User: A phenylalanine in a loop of TsaE, a tRNA threonylcarbamoyladenosine biosynthesis protein from Alphaproteobacteria, stands out at the site I am looking at. How does this nanobody meet it?

Target: MSKTVTVSDQTGTEALAARLAAIAKPGDVILMHGTLGMGKSAFCRAFIRAVADNPHEEVPSPTFTLVQIYELDRLPVWHFDLYRLSDPEEIHELDIEDAFADAVSLIEWPDRLEYLTPENRLDIHIEPGSTPDGRVFILEPSGDDWVTRIDQLAGEGV

Starting nanobody: QVKLEESGGGLVQAGGSLRLSCAASGRTISTFTMGWFRQTPGKERELVAAISSSGGITHYADSVKGRFTISRDNAKSTVYLQMNSLKPEDTAVYYCAAHDEDEDKEYWGPGTQVTVSS

The predicted pose of the binder on its target:
Amino acid sequence: MSKTVTVSDQTGTEALAARLAAIAKPGDVILMHGTLGMGKSAFCRAFIRAVADNPHEEVPSPTFTLVQIYELDRLPVWHFDLYRLSDPEEIHELDIEDAFADAVSLIEWPDRLEYLTPENRLDIHIEPGSTPDGRVFILEPSGDDWVTRIDQLAGEGV
Amino acid sequence: QVKLEESGGGLVQAGGSLRLSCAASGRTISTFTMGWFRQTPGKERELVAAISSSGGITHYADSVKGRFTISRDNAKSTVYLQMNSLKPEDTAVYYCAAHDEDEDKEYWGPGTQVTVSS
Repeated sequence: MSKTVTVSDQTGTEALAARLAAIAKPGDVILMHGTLGMGKSAFCRAFIRAVADNPHEEVPSPTFTLVQIYELDRLPVWHFDLYRLSDPEEIHELDIEDAFADAVSLIEWPDRLEYLTPENRLDIHIEPGSTPDGRVFILEPSGDDWVTRIDQLAGEGV
Repeated sequence: QVKLEESGGGLVQAGGSLRLSCAASGRTISTFTMGWFRQTPGKERELVAAISSSGGITHYADSVKGRFTISRDNAKSTVYLQMNSLKPEDTAVYYCAAHDEDEDKEYWGPGTQVTVSS
């Protein structure tokens, strides 16, 4: 079941990212959907900072490198931006199967994955909210474990 | 709009050094991720090095690690690539690139030729 979370500003986005970071486990794949400027990178930055327990963690965009790996003590995170992926075989050069096995994968522009899209995943869709800085996050779990975790997340007083 | 302009390319002997500069004009680049790419005829552009907006995080292609250093001076809106221990296989056109995360736009310079003679 999809769950909708509405936030009024960036603080709300950061809080949502932190709550998802708290329930994340190795092997999780989180796909970030949204048009340009919707806050995909800001969500990913807040997520990584929450896992690092460091609000000053530098999180550069992986737009040129396609992937940035964070070897964080609590939970490794691999941050992908697939916008520039020009050859589908490049996916294998990113070691994405290693990320899927051992880390949390945050993936921007995930349509580039096509047939490599994992069946067990969380799709997050970001849309404009009712205020200029507001956003609507649609959390779409796939797989029983994700469905359970997202149901529990919504039940804890979001 | 941002305009990028590379300089510092040329002919150099193997083992030598060059320093490329990329000057940006139009808007400040202090919030942009910057990079250097290179291209040889018949091949796609490849990333050489990238640097975060603060300069705190850098990335290098395996083929240039230990030999090339990317840096930036945000006050001068300039990005540099120091290339040491050059090899003939480093011969390429080098392009400066900028990514504006706020507008999700890319900007590219026209490129500068680097030729390393054996």

Model: Every structure and binding outcome here comes from computation, not from experiment. Numbering runs sequentially along each chain, without an antibody scheme.

That residue is target Phe64, surrounded by binder Thr33 in CDR1, Phe37 and Leu47 in the framework, and Ala97 and His99 in CDR3. CDR2 meets target Glu58, Pro60 and Thr65, while CDR3 also reaches Leu36, Ser61, Thr63 and Arg84.

User: What does glutamate in place of the binder's Asp104 do?

Model: It is predicted to boost binding, and this variant becomes the baseline for further replacements. In CDR3, aspartate only rests against target Leu36. Glutamate keeps that contact, hydrogen-bonds to Ser41 and the Gly37 backbone, and forms a salt bridge with Lys40. Its extra reach seems to outweigh the nearby negative charge of target Glu108. Elsewhere, binder Glu106 gains a hydrogen bond to target Thr63, and binder Trp108 meets Arg84.

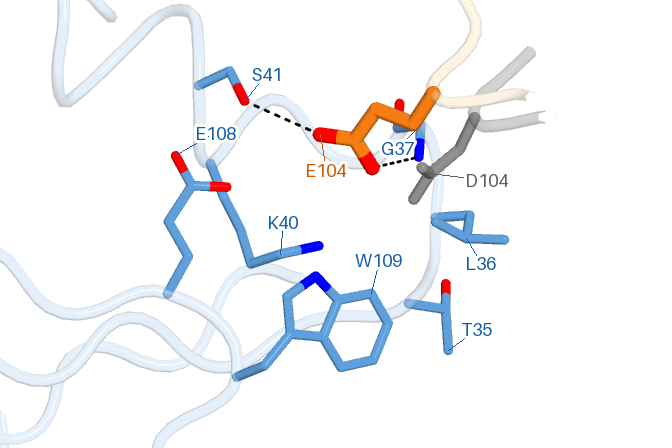
Glutamate (orange) in place of Asp104 (gray), with target residues including Leu36, Gly37, Lys40 and Ser41 in blue. Dashes in these pictures mark polar contacts in a single prediction; the description keeps to bonds found in a majority of the models.

User: And arginine in place of Ser52?

Model: Predicted binding is far weaker. This CDR2 serine hydrogen-bonds to target Glu58 and lies against Pro60, whereas the variant has no reliable placement. Arginine could complement the charge of Glu58, but probably lacks room.

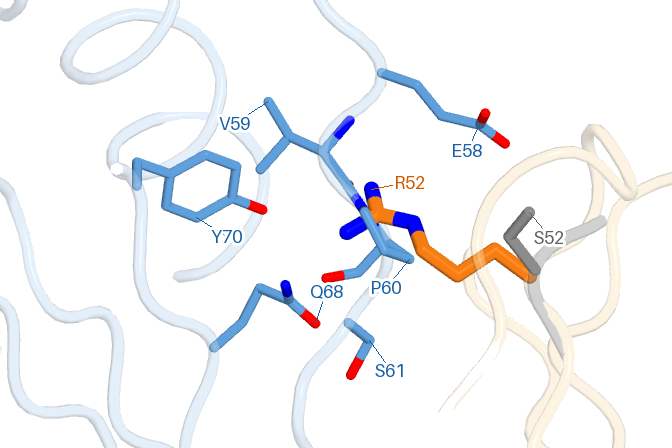
Arginine in place of Ser52, overlaid on the earlier pose near target Glu58, Pro60 and Gln68.

User: What about tyrosine in place of Ala97?

Model: That is predicted to be very harmful. The alanine's methyl group touches target Phe64, and with tyrosine no convincing complex emerges. The new ring likely competes for the space Phe64 occupies.

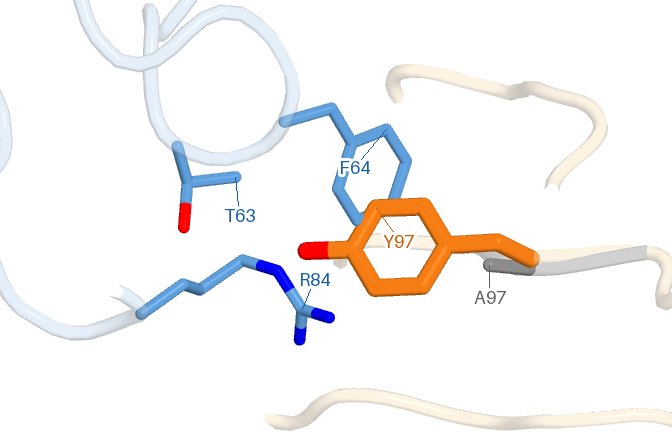
Tyrosine in place of Ala97, overlaid on the earlier pose beside target Thr63, Phe64 and Arg84.

User: How does proline in place of Gly56 fare?

Model: It is predicted to diminish binding sharply. This CDR2 glycine only grazes target Glu58, yet proline leaves the binder's position uncertain. Glycine allows backbone angles that proline forbids, so the loop's shape may be at stake.

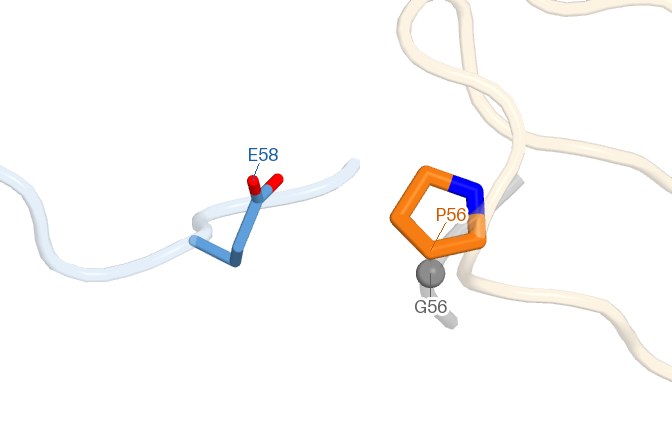
Proline in place of Gly56, with target Glu58.

User: And proline in place of Ala98?

Model: Much weaker binding is predicted. Ala98, at the base of CDR3, hardly contacts target Phe64, and the variant cannot be placed with confidence. Proline lacks a backbone amide hydrogen and may disturb the strand supporting the loop.

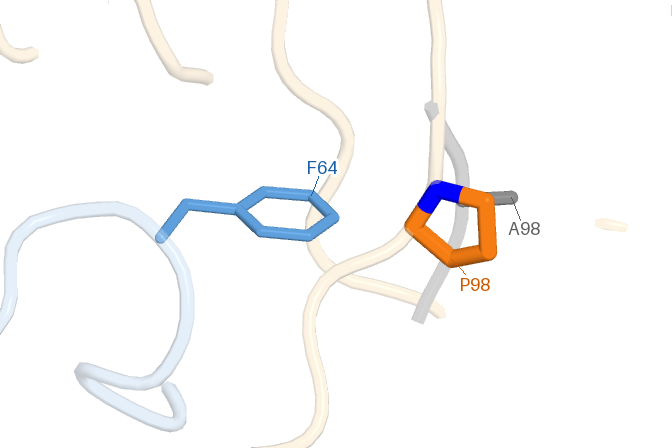
Proline in place of Ala98, overlaid on the earlier pose near target Phe64.

User: What happens with isoleucine in place of Ala97?

Model: This replacement is predicted to be strongly harmful. Alanine's fit against target Phe64 gives way to an unresolved binding arrangement. Since branched and aromatic side chains both fare badly here, size is the likely problem.

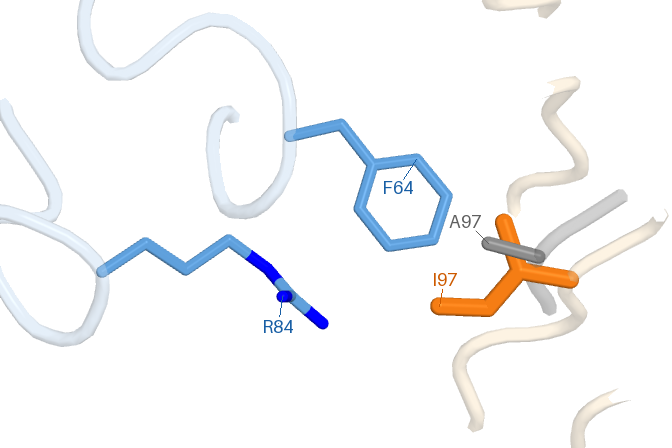
Isoleucine in place of Ala97, with target Phe64 and Arg84.

User: What about valine in place of Ile57?

Model: Predicted binding is weaker, so isoleucine stays. Both side chains lie against target Glu58 and Pro60 from CDR2, so the contacts do not explain the difference. Valine, one carbon smaller, may cover that surface less fully.

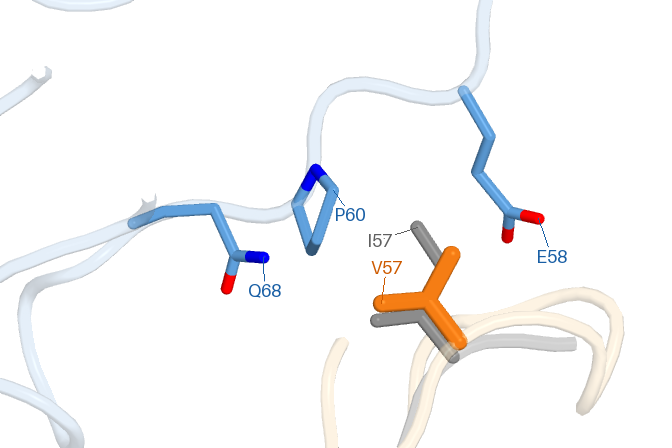
Valine in place of Ile57, with target Glu58, Pro60 and Gln68.

User: And proline in place of Gly35?

Model: It is predicted to diminish binding greatly. This CDR1 glycine just brushes target Phe64, and the variant finds no dependable pose. Proline could crowd the pocket or distort the backbone beneath it.

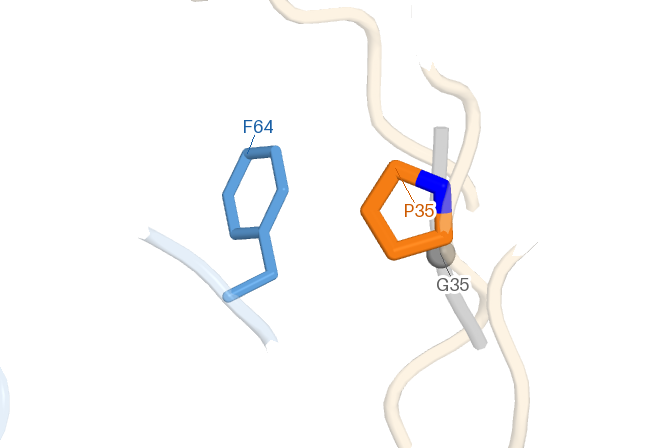
Proline in place of Gly35, with target Phe64.

User: What does tyrosine in place of His99 do?

Model: Predicted binding is stronger, and tyrosine joins Glu104 in the baseline. Histidine hydrogen-bonds to target Ser61 and touches Thr63 and Phe64. Tyrosine lies against all of them without that hydrogen bond, and binder Glu106 also loses its bond to Thr63. Packing may therefore matter more here than polar bonding.

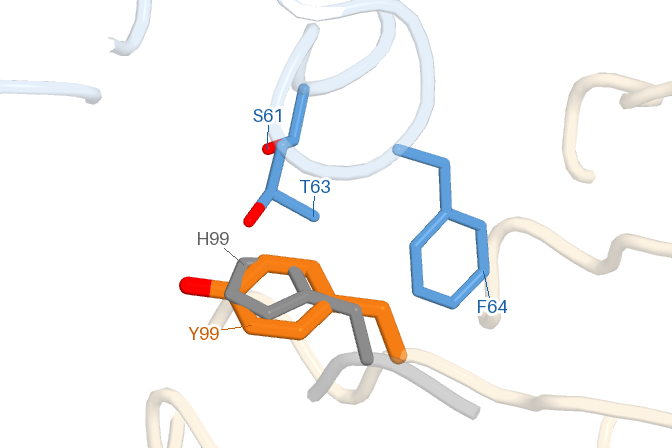
Tyrosine in place of His99, with target Ser61, Thr63 and Phe64.

User: How about asparagine in place of Ser52?

Model: That is predicted to be very harmful. Serine's hydrogen bond to target Glu58 and its packing against Pro60 dwindle to glancing contacts. Binder Ser54 also loses its backbone bond to Glu58, and binder Glu101 its packing against Ser61. Together with the arginine variant, this suggests that the position needs a small side chain.

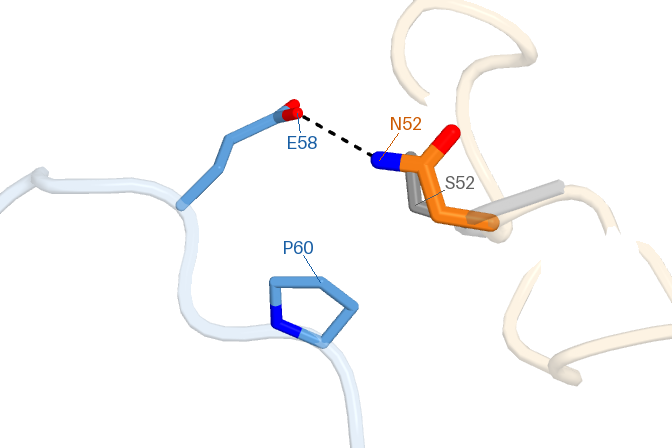
Asparagine in place of Ser52, with target Glu58 and Pro60.

User: And glycine in place of Ser54?

Model: It is predicted to diminish binding. This CDR2 serine hydrogen-bonds to target Glu58 through both backbone and side chain, while glycine keeps only the backbone bond. New packing of binder Ser52 against Glu58 apparently cannot make up for the hydroxyl.

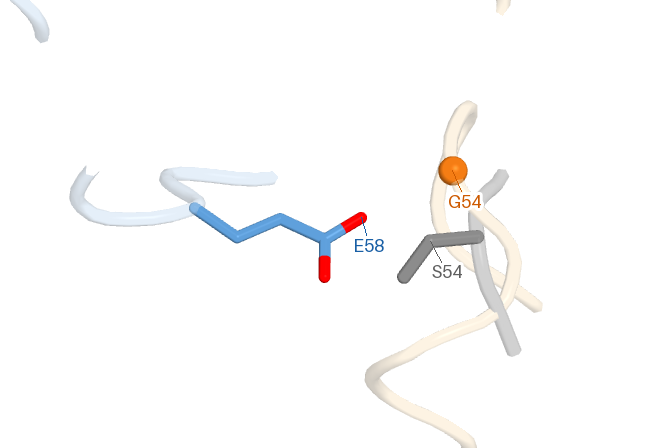
Glycine in place of Ser54, with target Glu58.

User: What about aspartate in place of Ser54?

Model: Predicted binding is much weaker. Where serine holds target Glu58, aspartate yields no trustworthy complex. Exchanging a hydrogen-bond donor for a carboxylate probably repels the glutamate.

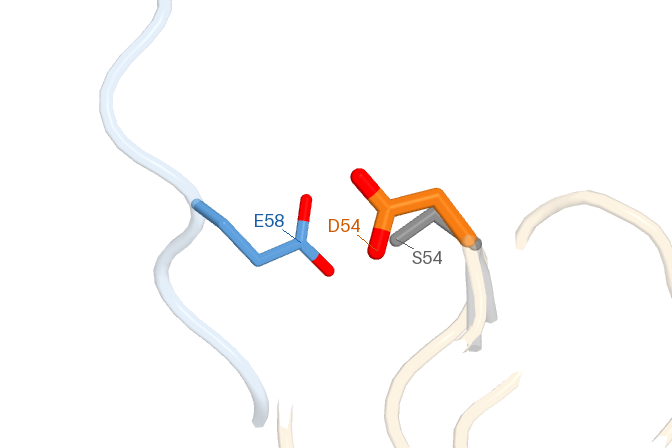
Aspartate in place of Ser54, with target Glu58.

User: And threonine in place of Ser54?

Model: It is predicted to be harmless but no real gain, so serine stays. Threonine loses the backbone bond to target Glu58, keeps the side-chain bond and adds packing. Across these variants, the hydroxyl appears to be what counts.

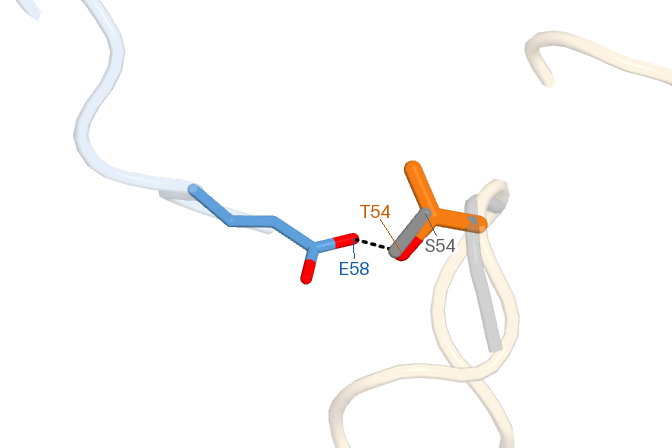
Threonine in place of Ser54, with target Glu58.

User: How does isoleucine in place of Tyr99 fare?

Model: Predicted binding is about unchanged, and the baseline keeps tyrosine. Isoleucine still touches target Thr63 and Phe64 but leaves Ser61. Binder Thr33 trades its Phe64 contact for a hydrogen bond to the Ser61 backbone, binder Glu101 meets Pro60, and binder Asp102 forms a salt bridge with Arg45. An aromatic ring seems dispensable, although these shifts may be compensating.

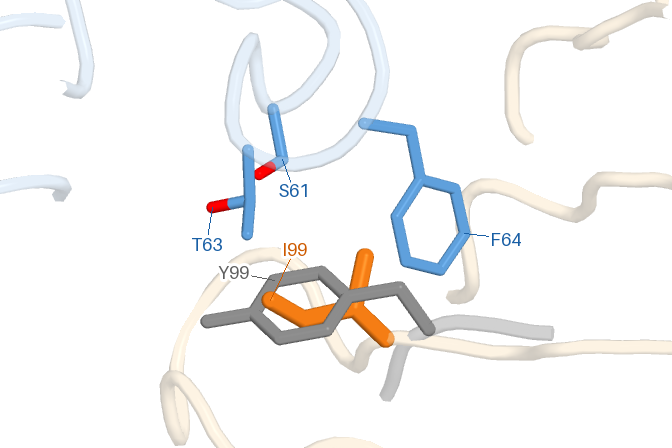
Isoleucine in place of Tyr99, with target Ser61, Thr63 and Phe64.

User: What happens with leucine in place of Glu101?

Model: The replacement is predicted to be harmful. This CDR3 glutamate touches target Ser41 and Ser61 and forms a salt bridge with Arg45. Leucine contacts those residues and Ala42, but cannot pair with the charge. Binder Glu104 also loses target Leu36, while binder Thr33 gains a bond to Ser61, and binder Ser52 and Ser53 gain contacts with Glu58. The lost salt bridge plausibly outweighs the additions.

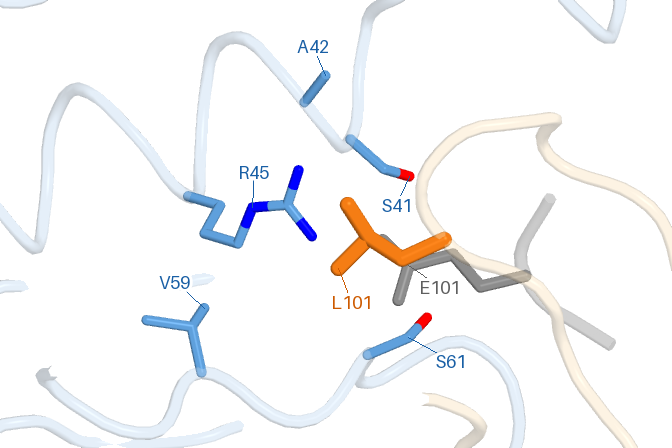
Leucine in place of Glu101, with target Ser41, Ala42, Arg45 and Ser61.

User: And glycine in place of Ser53?

Model: It is predicted to be helpful and enters the baseline. Serine scarcely reaches target Glu58, whereas glycine hydrogen-bonds to it through the backbone, perhaps because CDR2 can bend more freely. Elsewhere, binder Trp108 loses its contact with target Arg84.

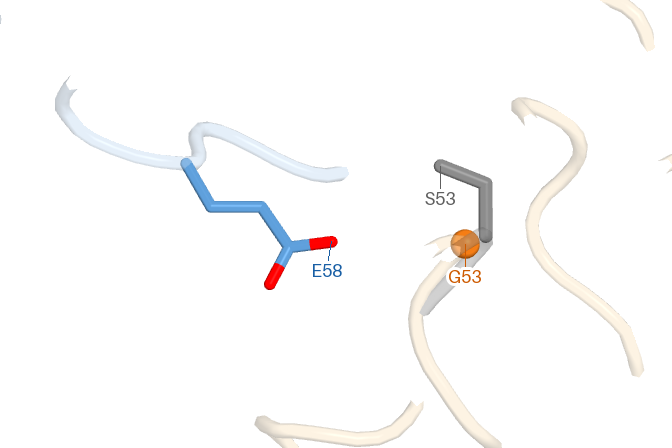
Glycine in place of Ser53, with target Glu58.

User: Which design comes out best overall?

Model: The one with glycine in place of Ser53, tyrosine in place of His99 and glutamate in place of Asp104. Its predicted binding is far stronger than the starting nanobody's, with moderate confidence in the modelled interface.

Final nanobody: QVKLEESGGGLVQAGGSLRLSCAASGRTISTFTMGWFRQTPGKERELVAAISGSGGITHYADSVKGRFTISRDNAKSTVYLQMNSLKPEDTAVYYCAAYDEDEEKEYWGPGTQVTVSS

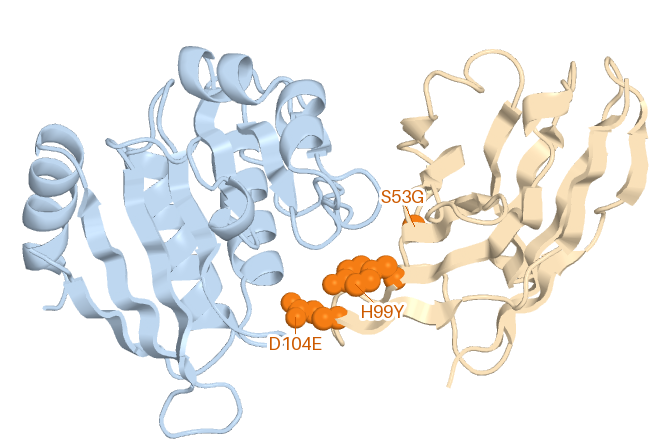
The final complex, with the target pale blue, the binder pale orange and the side chains that differ from the start as orange spheres.

User: What does this target want from a binder?

Model: The predictions favor a pocket for target Phe64, lined by binder Thr33, Phe37 and Leu47, with a small alanine at 97 and tyrosine or isoleucine at 99.

Around target Glu58, they favor hydrogen-bond donors in CDR2: serine at 52, the glycine backbone at 53, and serine or threonine at 54. Binder Ile57 covers the neighboring Pro60.

In CDR3, they favor glutamates, with Glu101 paired to target Arg45 and Glu104 reaching Leu36 and the Gly37 backbone, though its bonds to Lys40 and Ser41 are absent from the final model. Binder Glu106 pairs with target Arg84, but like positions 33, 37 and 47, it is not tested by any variant.

The changes to avoid, by these predictions, are added bulk at binder positions 52 and 97, negative charge or loss of the hydroxyl at 54, a shorter side chain at 57, loss of the charge at 101, and proline at 35, 56 or 98.